The target is a bacterial BrnT family toxin.

Target sequence: MEIFEGIDGFQWDVSNIEKNHLKHDVLSSECEEIFFNNPLLVFEDIKHSHHEARYYVLGKTNNNRSLFVVFAVRNKLIRVISARDMSKKERSIYETEAKKNTDV

Starting nanobody, numbered sequentially along the chain: QVQLVESGGGLVQAGGSLRLSCAASGSTFSINNMGWYRQAPGKQRDFLAVIRRIGLKSYADSVKGRFTISRDNAKNTAYLQMNSLKVEDTAVYYCAASRRGNGIPDYWGQGTQVTVSS

Here is the predicted structure of the unmutated complex.
Amino acid sequence: MEIFEGIDGFQWDVSNIEKNHLKHDVLSSECEEIFFNNPLLVFEDIKHSHHEARYYVLGKTNNNRSLFVVFAVRNKLIRVISARDMSKKERSIYETEAKKNTDV
Amino acid sequence: QVQLVESGGGLVQAGGSLRLSCAASGSTFSINNMGWYRQAPGKQRDFLAVIRRIGLKSYADSVKGRFTISRDNAKNTAYLQMNSLKVEDTAVYYCAASRRGNGIPDYWGQGTQVTVSS
Repeated sequence: MEIFEGIDGFQWDVSNIEKNHLKHDVLSSECEEIFFNNPLLVFEDIKHSHHEARYYVLGKTNNNRSLFVVFAVRNKLIRVISARDMSKKERSIYETEAKKNTDV
Repeated sequence: QVQLVESGGGLVQAGGSLRLSCAASGSTFSINNMGWYRQAPGKQRDFLAVIRRIGLKSYADSVKGRFTISRDNAKNTAYLQMNSLKVEDTAVYYCAASRRGNGIPDYWGQGTQVTVSS
């Protein structure tokens, strides 16, 4: 899963820093952490990718919090669009796929 | 088994710069993340920066814009360029490395002292 080749870091501004914190109690630091923890499941968000590619990810924070994060890549930086806890269905998908990856 | 050796610490005046290096040896093919932490006396060890093998970086808010992490995969070495240093940056700086996607580092260096004088 090397879609992150050539990407240097994260882009935050006032509009996206507080949005996810206020709405879902997810910090920007937690969003960044999941990109450094495995497994990380990445999917292209085809329904929302008409002007720029958008992706969603299922991943874990350093404290094992399960997050769903939507992002786009702009100027070689990840811009988080939204972040929240995984739903029950998403956690099930994550655990099933994580078992396949750890067996390799 | 991985060993991490830091270098580049020392005494610097406030406003100055230092560049830390961390050379990894041993089973380095297993290392995915390399990072930097620091610990001032009586305080918890704080995260500063992390970099993946593919170059993706993340920083603690307290050092964004002043510190830059980089790595040279061929040399198995990570660097921390520290600019605009402040007295509160005084601490022991630790290199850390983790295998596959572990937020908690698997390996730690011995640490290098950085002292920022006013």

Every structure and binding outcome here is a computer prediction, and none has been measured.

The first design makes K57A in CDR2, where the binder's Lys57 forms a salt bridge and a backbone-to-backbone hydrogen bond with the target's Asp8. The mutation leaves predicted binding essentially unchanged. Alanine gives up the salt bridge but keeps the backbone bond, so the charge pair seems dispensable here. The starting nanobody remains the running best.

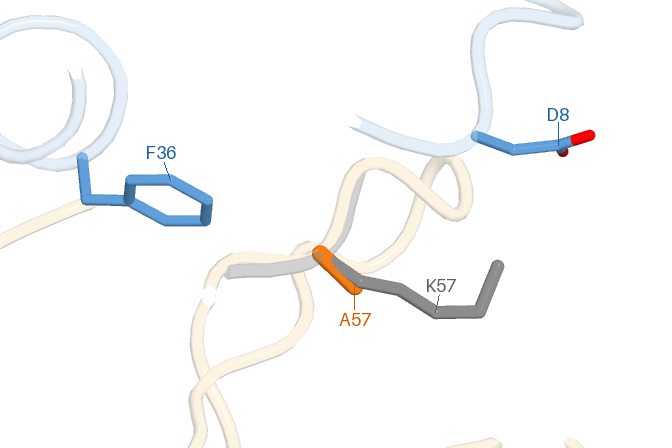
K57A beside the target's Asp8 and Phe36, with the old side chain in gray, the new one in orange and target residues in blue. Each close-up shows one of several predicted models, with close polar atoms joined by dashes; some don't hold up in repeat predictions, and the text doesn't count them.

Next comes N33W in CDR1, replacing an asparagine that hydrogen-bonds to the backbone of the target's Phe36. The variant shows greatly reduced predicted binding, and the nanobody no longer settles into a reliable position. Tryptophan probably cannot reproduce the small amide's bond in the space available. Asn33 stays.

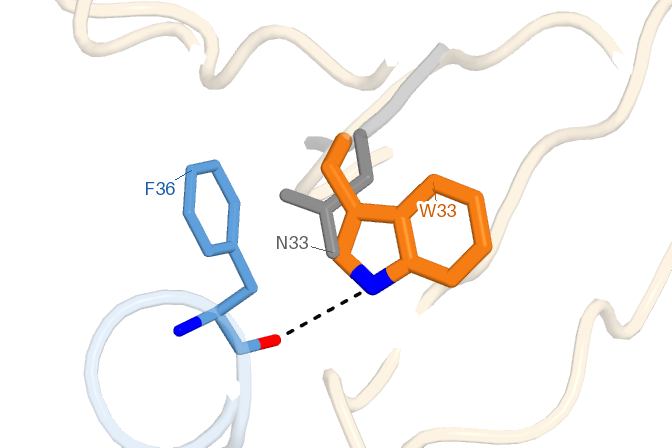
N33W next to the target's Phe36.

I54V/S58E/R100K changes three binder residues. In CDR2, Ile54 rests on the target's Phe4, while Ser58 hydrogen-bonds to Glu32 and sits against Glu32 and Phe36. Arg100 in CDR3 only grazes Asn38. As a result of these mutations, predicted affinity falls sharply.

Val54 still meets Phe4 and Lys100 brushes Phe36 and Asn37, but Glu58 puts a negative charge beside Glu32. The binder shifts: Leu56 trades the target's Gly9 and Phe10 for Phe4 and Ile7, Arg52 gains a hydrogen bond to Asn38, and Lys57 loses its backbone bond to Asp8. Charge repulsion is a plausible cause, though the mutations are not tested separately. The design is dropped.

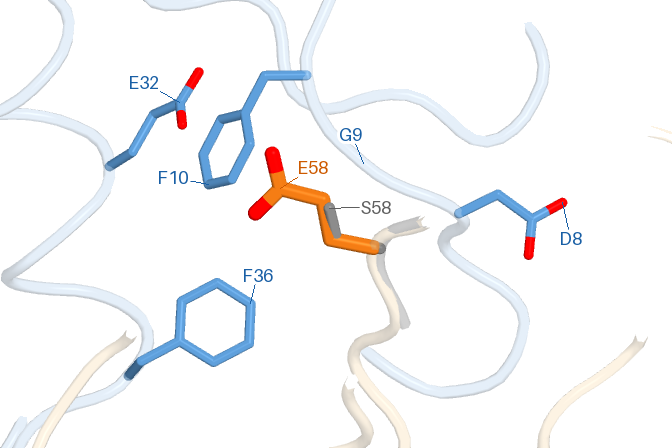
S58E near the target's Asp8, Gly9, Phe10, Glu32 and Phe36, with the old binder superimposed on the new pose.

In N32H/G101Q/N102L, the binder's Asn32 in CDR1 has no lasting target contact. In CDR3, Gly101 shares a backbone hydrogen bond with the target's Asn38, and Asn102 skims Phe36 and Asn37. Relative to the running best, this is predicted to be a poorer binder, and it is not kept.

His32 also makes no steady contact. Gln101 bonds to the backbone of the target's Asn62, and Leu102 leans on that residue. The backbone bonds to Asn38 and Asn37 pass from binder positions 101 and 103 to 100 and 102, and Ile54 picks up Glu5. CDR3 appears to have slipped by one residue into a less favorable fit, although no single mutation can be blamed.

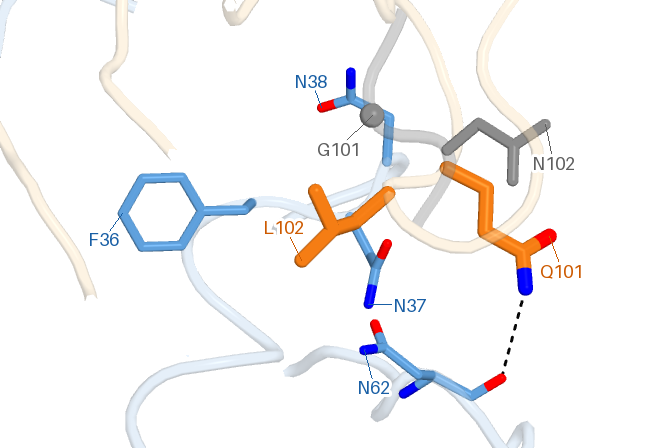
N102L and G101Q with the target's Phe36, Asn37, Asn38 and Asn62.

G55E alters a CDR2 glycine that lightly touches the target's Ile7 and Asp8. Grafting it onto the running best loosens the modelled grip. Glu55 makes the same faint contacts, so these do not explain the loss. The loop may need glycine's backbone freedom, or the acid may be unwelcome near Asp8. Gly55 is retained.

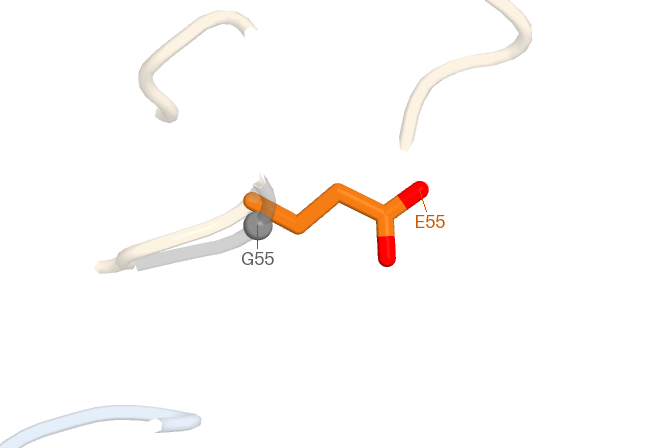
G55E, with no target residue close enough to be drawn.

S58R replaces the binder serine that hydrogen-bonds to Glu32 and sits against Phe36 on a target helix. Due to this mutation, the predicted interaction is reinforced. Arg58 forms a salt bridge with Glu32, lies against Glu32 and Phe36, and also reaches Phe10. Arginine likely suits the spot because it offers both a positive tip for the acid and a long stem for the aromatic rings. This design becomes the running best.

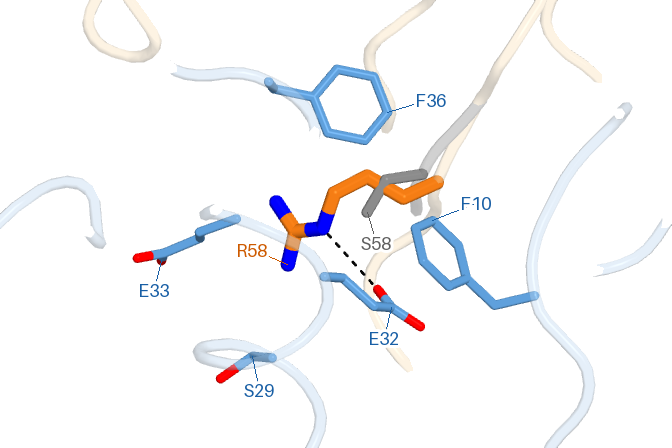
S58R among the target's Phe10, Ser29, Glu32, Glu33 and Phe36.

N33V/G55W/L56I changes the binder's Asn33, which bonds to the Phe36 backbone, Gly55, which skims Ile7 and Asp8, and Leu56, which nestles among Gly9, Phe10, Phe36 and Ile78. The combination severely weakens predicted binding, leaving no dependable docked structure. Valine has no side-chain hydrogen-bonding group, tryptophan adds bulk where glycine had none, and isoleucine branches closer to the backbone than leucine. Any of these could contribute, and all are discarded.

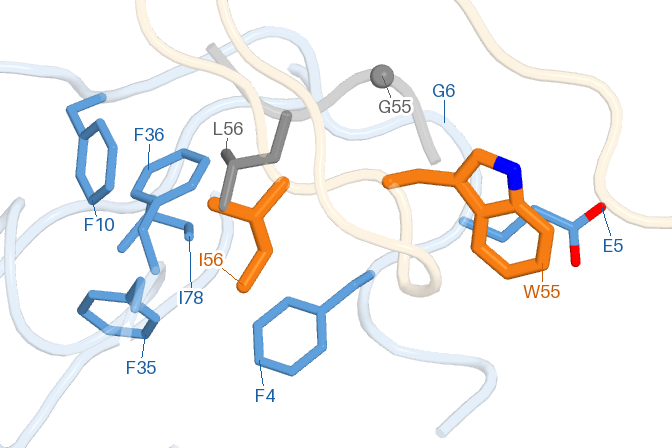
L56I and G55W with the target's Phe4, Glu5, Gly6, Phe10, Phe35, Phe36 and Ile78.

I54E puts an acid in place of the CDR2 isoleucine resting on the target's Phe4. The variant shows improved predicted binding. Glu54 keeps the Phe4 contact, adds Glu5 and hydrogen-bonds to the backbone of Met1. Nearby, the binder's Arg52 now meets Phe4, and Leu56 gains a backbone-to-backbone bond with Ile7. Glutamate's carbon stem seems to stand in for isoleucine while its tip secures the target's N-terminus. I54E joins S58R in the running best.

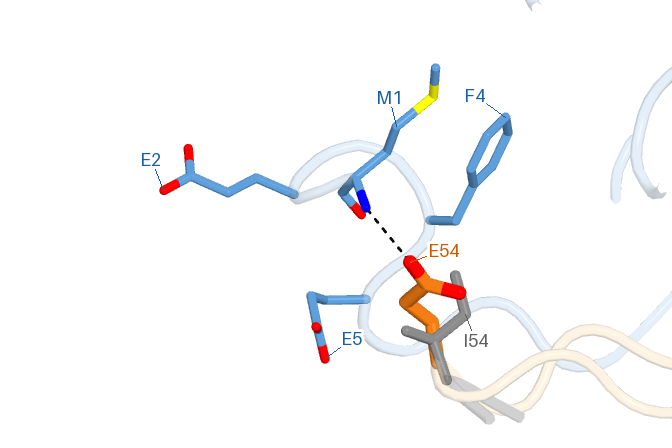
I54E beside the target's Met1, Glu2, Phe4 and Glu5.

F29S shrinks a CDR1 phenylalanine that has no persistent contact with the target. With this mutation, predicted affinity holds. Ser29 makes no steady contact either, which probably explains why losing a whole ring matters so little. The running best is unchanged.

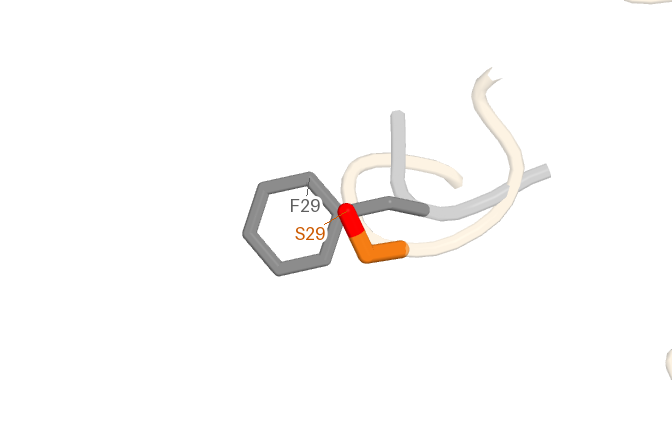
F29S, with no target residue near enough to show.

R52I/R100S/G101F spans CDR2 and CDR3. The binder's Arg52 lies against Phe4 and Phe36 and hydrogen-bonds to the backbone of Phe35. Arg100 brushes Met1 and Asn38, and Gly101 by now only grazes Asn38. Relative to the running best, these mutations make a poorer predicted binder.

Ile52 keeps the contacts with both rings but cannot make the hydrogen bond. Ser100 merely skims Asn38, as Phe101 does Asn37, Asn38 and Pro39, while Glu54 gains contact with Met1. The missing bond to Phe35 is a reasonable suspect, but the CDR3 changes may share responsibility. None is carried forward.

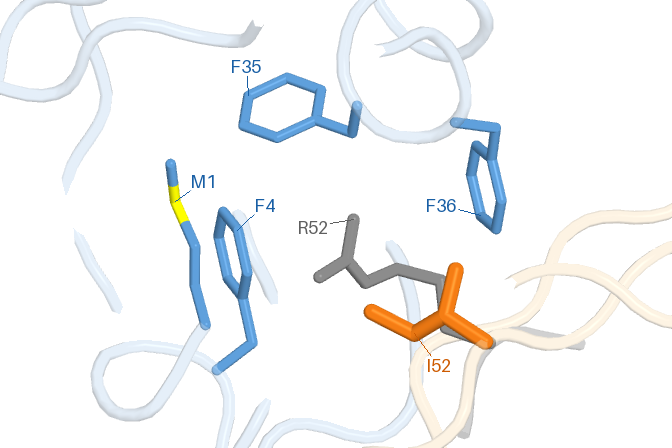
R52I with the target's Met1, Phe4, Phe35 and Phe36.

R58K exchanges one positive residue for another where the binder's Arg58 pairs with Glu32 and lies along Phe10 and Phe36. Making this swap in the running best loosens its predicted hold on the target. Lys58 touches the same residues but forms no salt bridge, and neighboring Lys57 loses a hydrogen bond to the Asp8 backbone. Positive charge alone is apparently not enough, and arginine's longer reach and broad tip may be what engages Glu32. Arg58 stays.

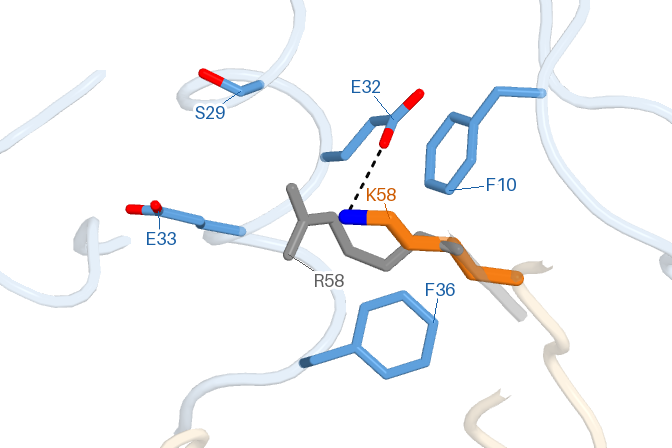
R58K among the target's Phe10, Ser29, Glu32, Glu33 and Phe36.

R99L removes a charge from CDR3, at a position with no steady target contact. The modelled interaction is undisturbed. Leu99 does not engage the target either, so neither charge nor greasiness seems to count for much here. The mutation is not adopted.

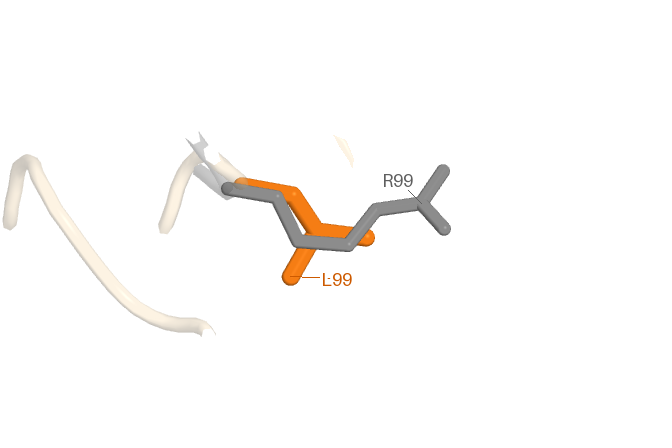
R99L, with no target residue within drawing range.

R53K is a conservative swap at a CDR2 arginine that also lacks lasting contact with the target. It leaves predicted binding about where it was. Lys53 keeps the charge and finds no partner, suggesting that this position is tolerant despite lying between the contact residues Arg52 and Glu54. The running best stands.

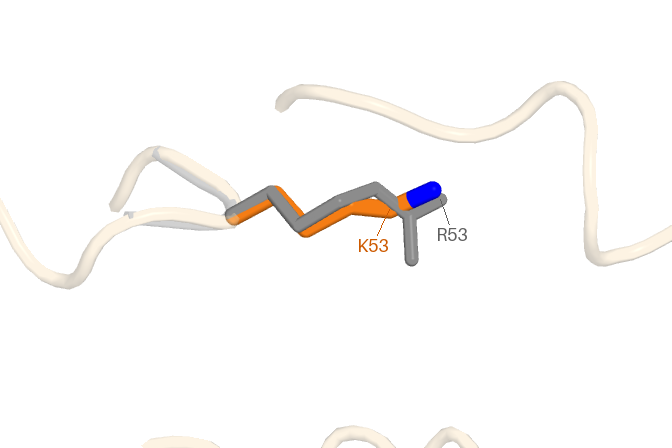
R53K, with no target residue close enough to appear.

R52F/K57T/R100S replaces the binder's Arg52, with its Phe35 backbone bond and contacts with Phe4 and Phe36, along with Lys57, which hydrogen-bonds to the Asp8 backbone, and Arg100, which brushes Met1 and Asn38. The variant shows far weaker predicted binding, with no trustworthy placement on the target. Since Lys57 tolerated alanine earlier, suspicion leans toward the rigid, nonpolar Phe52. However, threonine is not alanine, and R100S is never tested alone. The design is set aside.

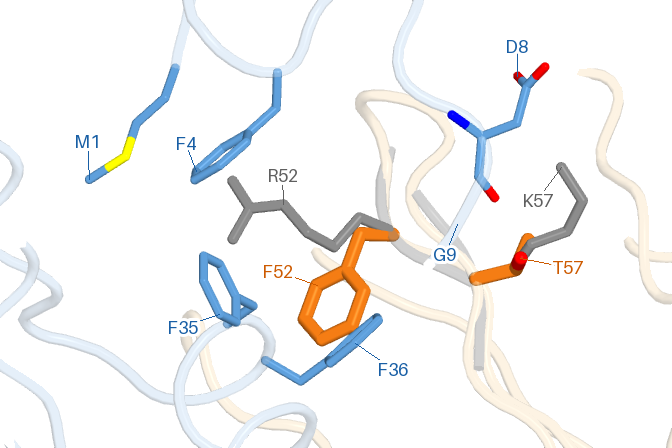
R52F and K57T, with the variant overlaid on the earlier design's pose, near the target's Met1, Phe4, Asp8, Gly9, Phe35 and Phe36.

G101S adds a small polar side chain to the CDR3 glycine that grazes the target's Asn38. Predicted affinity holds as a result. Ser101 makes the same light contact, so there appears to be room for a small residue but little to gain from it. The running best keeps Gly101.

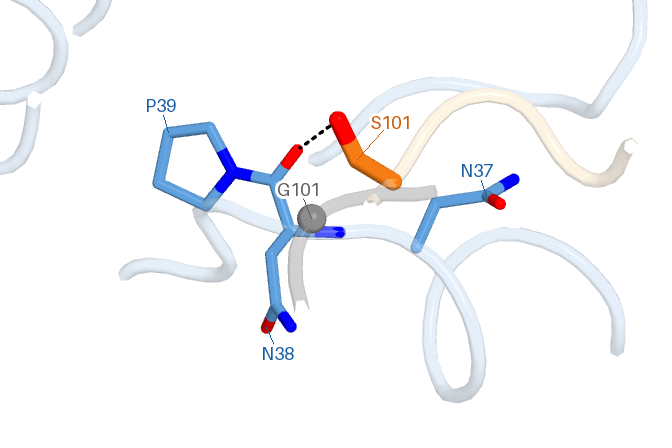
G101S beside the target's Asn37, Asn38 and Pro39.

R53K/S98Y/R99L combines mutations at Arg53 in CDR2 and at Ser98 and Arg99 in CDR3, none of which steadily touches the target. Relative to the running best, they make a better predicted binder. The new residues form no lasting target contacts, so the interface does not explain the gain. R53K and R99L were each neutral alone, which points to Tyr98 or to the combination, perhaps acting on the shape of CDR3. All three enter the running best.

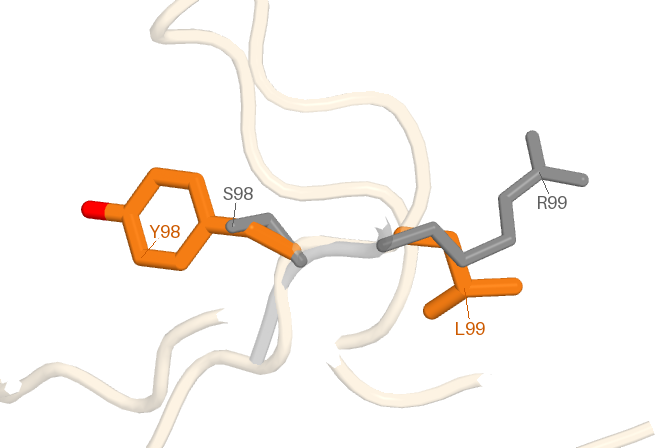
R99L and S98Y, with no target residue near enough to be drawn.

V50W/R52M/K57Y reworks CDR2, where the binder's Val50 sits against Phe36, Arg52 touches Phe4 and Phe36 and bonds to the Phe35 backbone, and Lys57 holds Asp8 through hydrogen bonds and a salt bridge. Grafting these mutations onto the running best greatly loosens its predicted grip, and no convincing complex emerges. Tryptophan may crowd Phe36, and methionine cannot supply arginine's hydrogen bond, but their effects cannot be separated from that of Tyr57. The set is rejected.

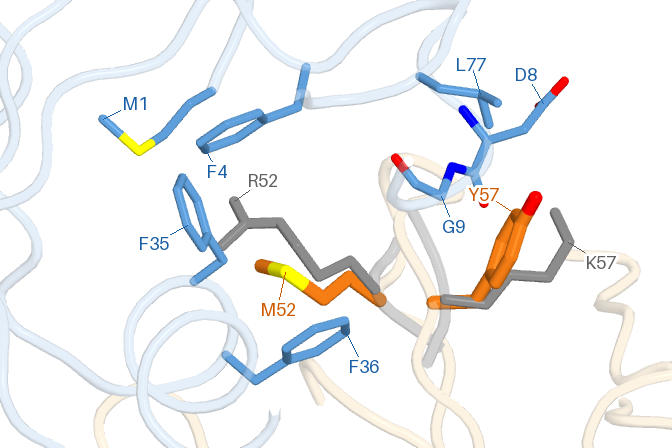
R52M and K57Y, with the variant placed on the earlier design's pose, near the target's Met1, Phe4, Asp8, Gly9, Phe35, Phe36 and Leu77.

In E54L/L56V/G103S, the binder's Glu54 starts out bonded to the Met1 backbone and touching Phe4 and Glu5. Leu56 shares a backbone bond with Ile7 and fits among Gly9, Phe10, Phe35, Phe36 and Ile78, while the Gly103 backbone in CDR3 bonds to Asn37. Due to these mutations, the predicted interaction is badly undermined, and the binding position becomes uncertain. Leucine lacks glutamate's polar tip, valine may underfill the hydrophobic site, and serine may restrict CDR3. Which matters most is unresolved, and none is kept.

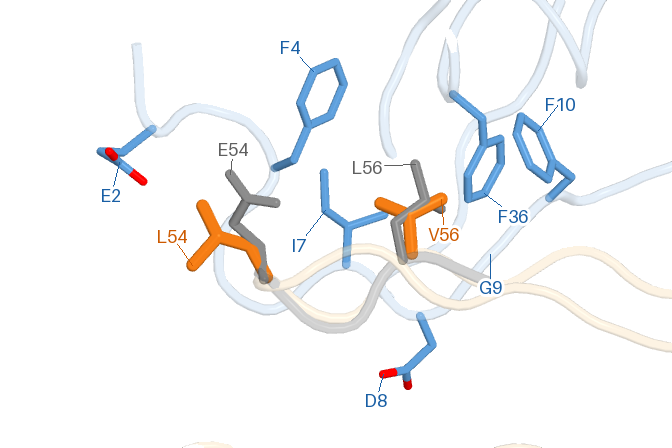
L56V and E54L with the target's Glu2, Phe4, Ile7, Asp8, Gly9, Phe10 and Phe36.

The best design overall carries R53K/I54E/S58R/S98Y/R99L. It is predicted to bind far better than the starting nanobody, through a confidently modelled interface.

Final sequence: QVQLVESGGGLVQAGGSLRLSCAASGSTFSINNMGWYRQAPGKQRDFLAVIRKEGLKRYADSVKGRFTISRDNAKNTAYLQMNSLKVEDTAVYYCAAYLRGNGIPDYWGQGTQVTVSS

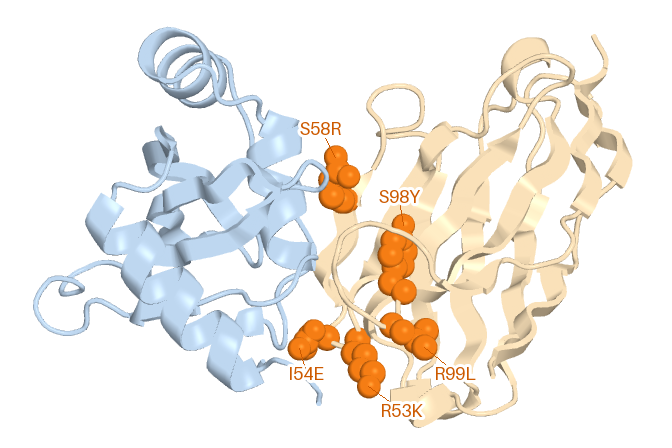
The whole final complex, with the target in pale blue, the binder in pale orange and side chains that differ from the start as orange spheres.

The predictions favor a binder that uses CDR2 to cover the target's aromatic patch around Phe36 and forms hydrogen bonds to the surrounding backbone. Val50 and Leu56 supply the hydrophobic fit, with leucine also reaching Phe10, Phe35 and Ile78. Asn33 and Arg52 provide polar groups for the backbones of Phe36 and Phe35. The clearest preferences are for arginine at binder position 58, pairing with Glu32, and glutamate at 54, lying on Phe4 while bonding to Met1. Position 57 seems to matter mainly for its backbone bond to Asp8, and in CDR3 the backbones of Gly101 and Gly103 hold Asn38 and Asn37. Away from the contacts, positions 29, 53 and 99 tolerate the swaps tried, and Tyr98 is favored in the company of Lys53 and Leu99.

The predictions argue against tryptophan at 33, glutamate at 55 and lysine at 58, each of which does harm alone. On the less certain evidence of combined mutations, they also disfavor an acid facing Glu32, nonpolar replacements for Arg52, beta-branched residues at 56, and bulky side chains at 50 or 101.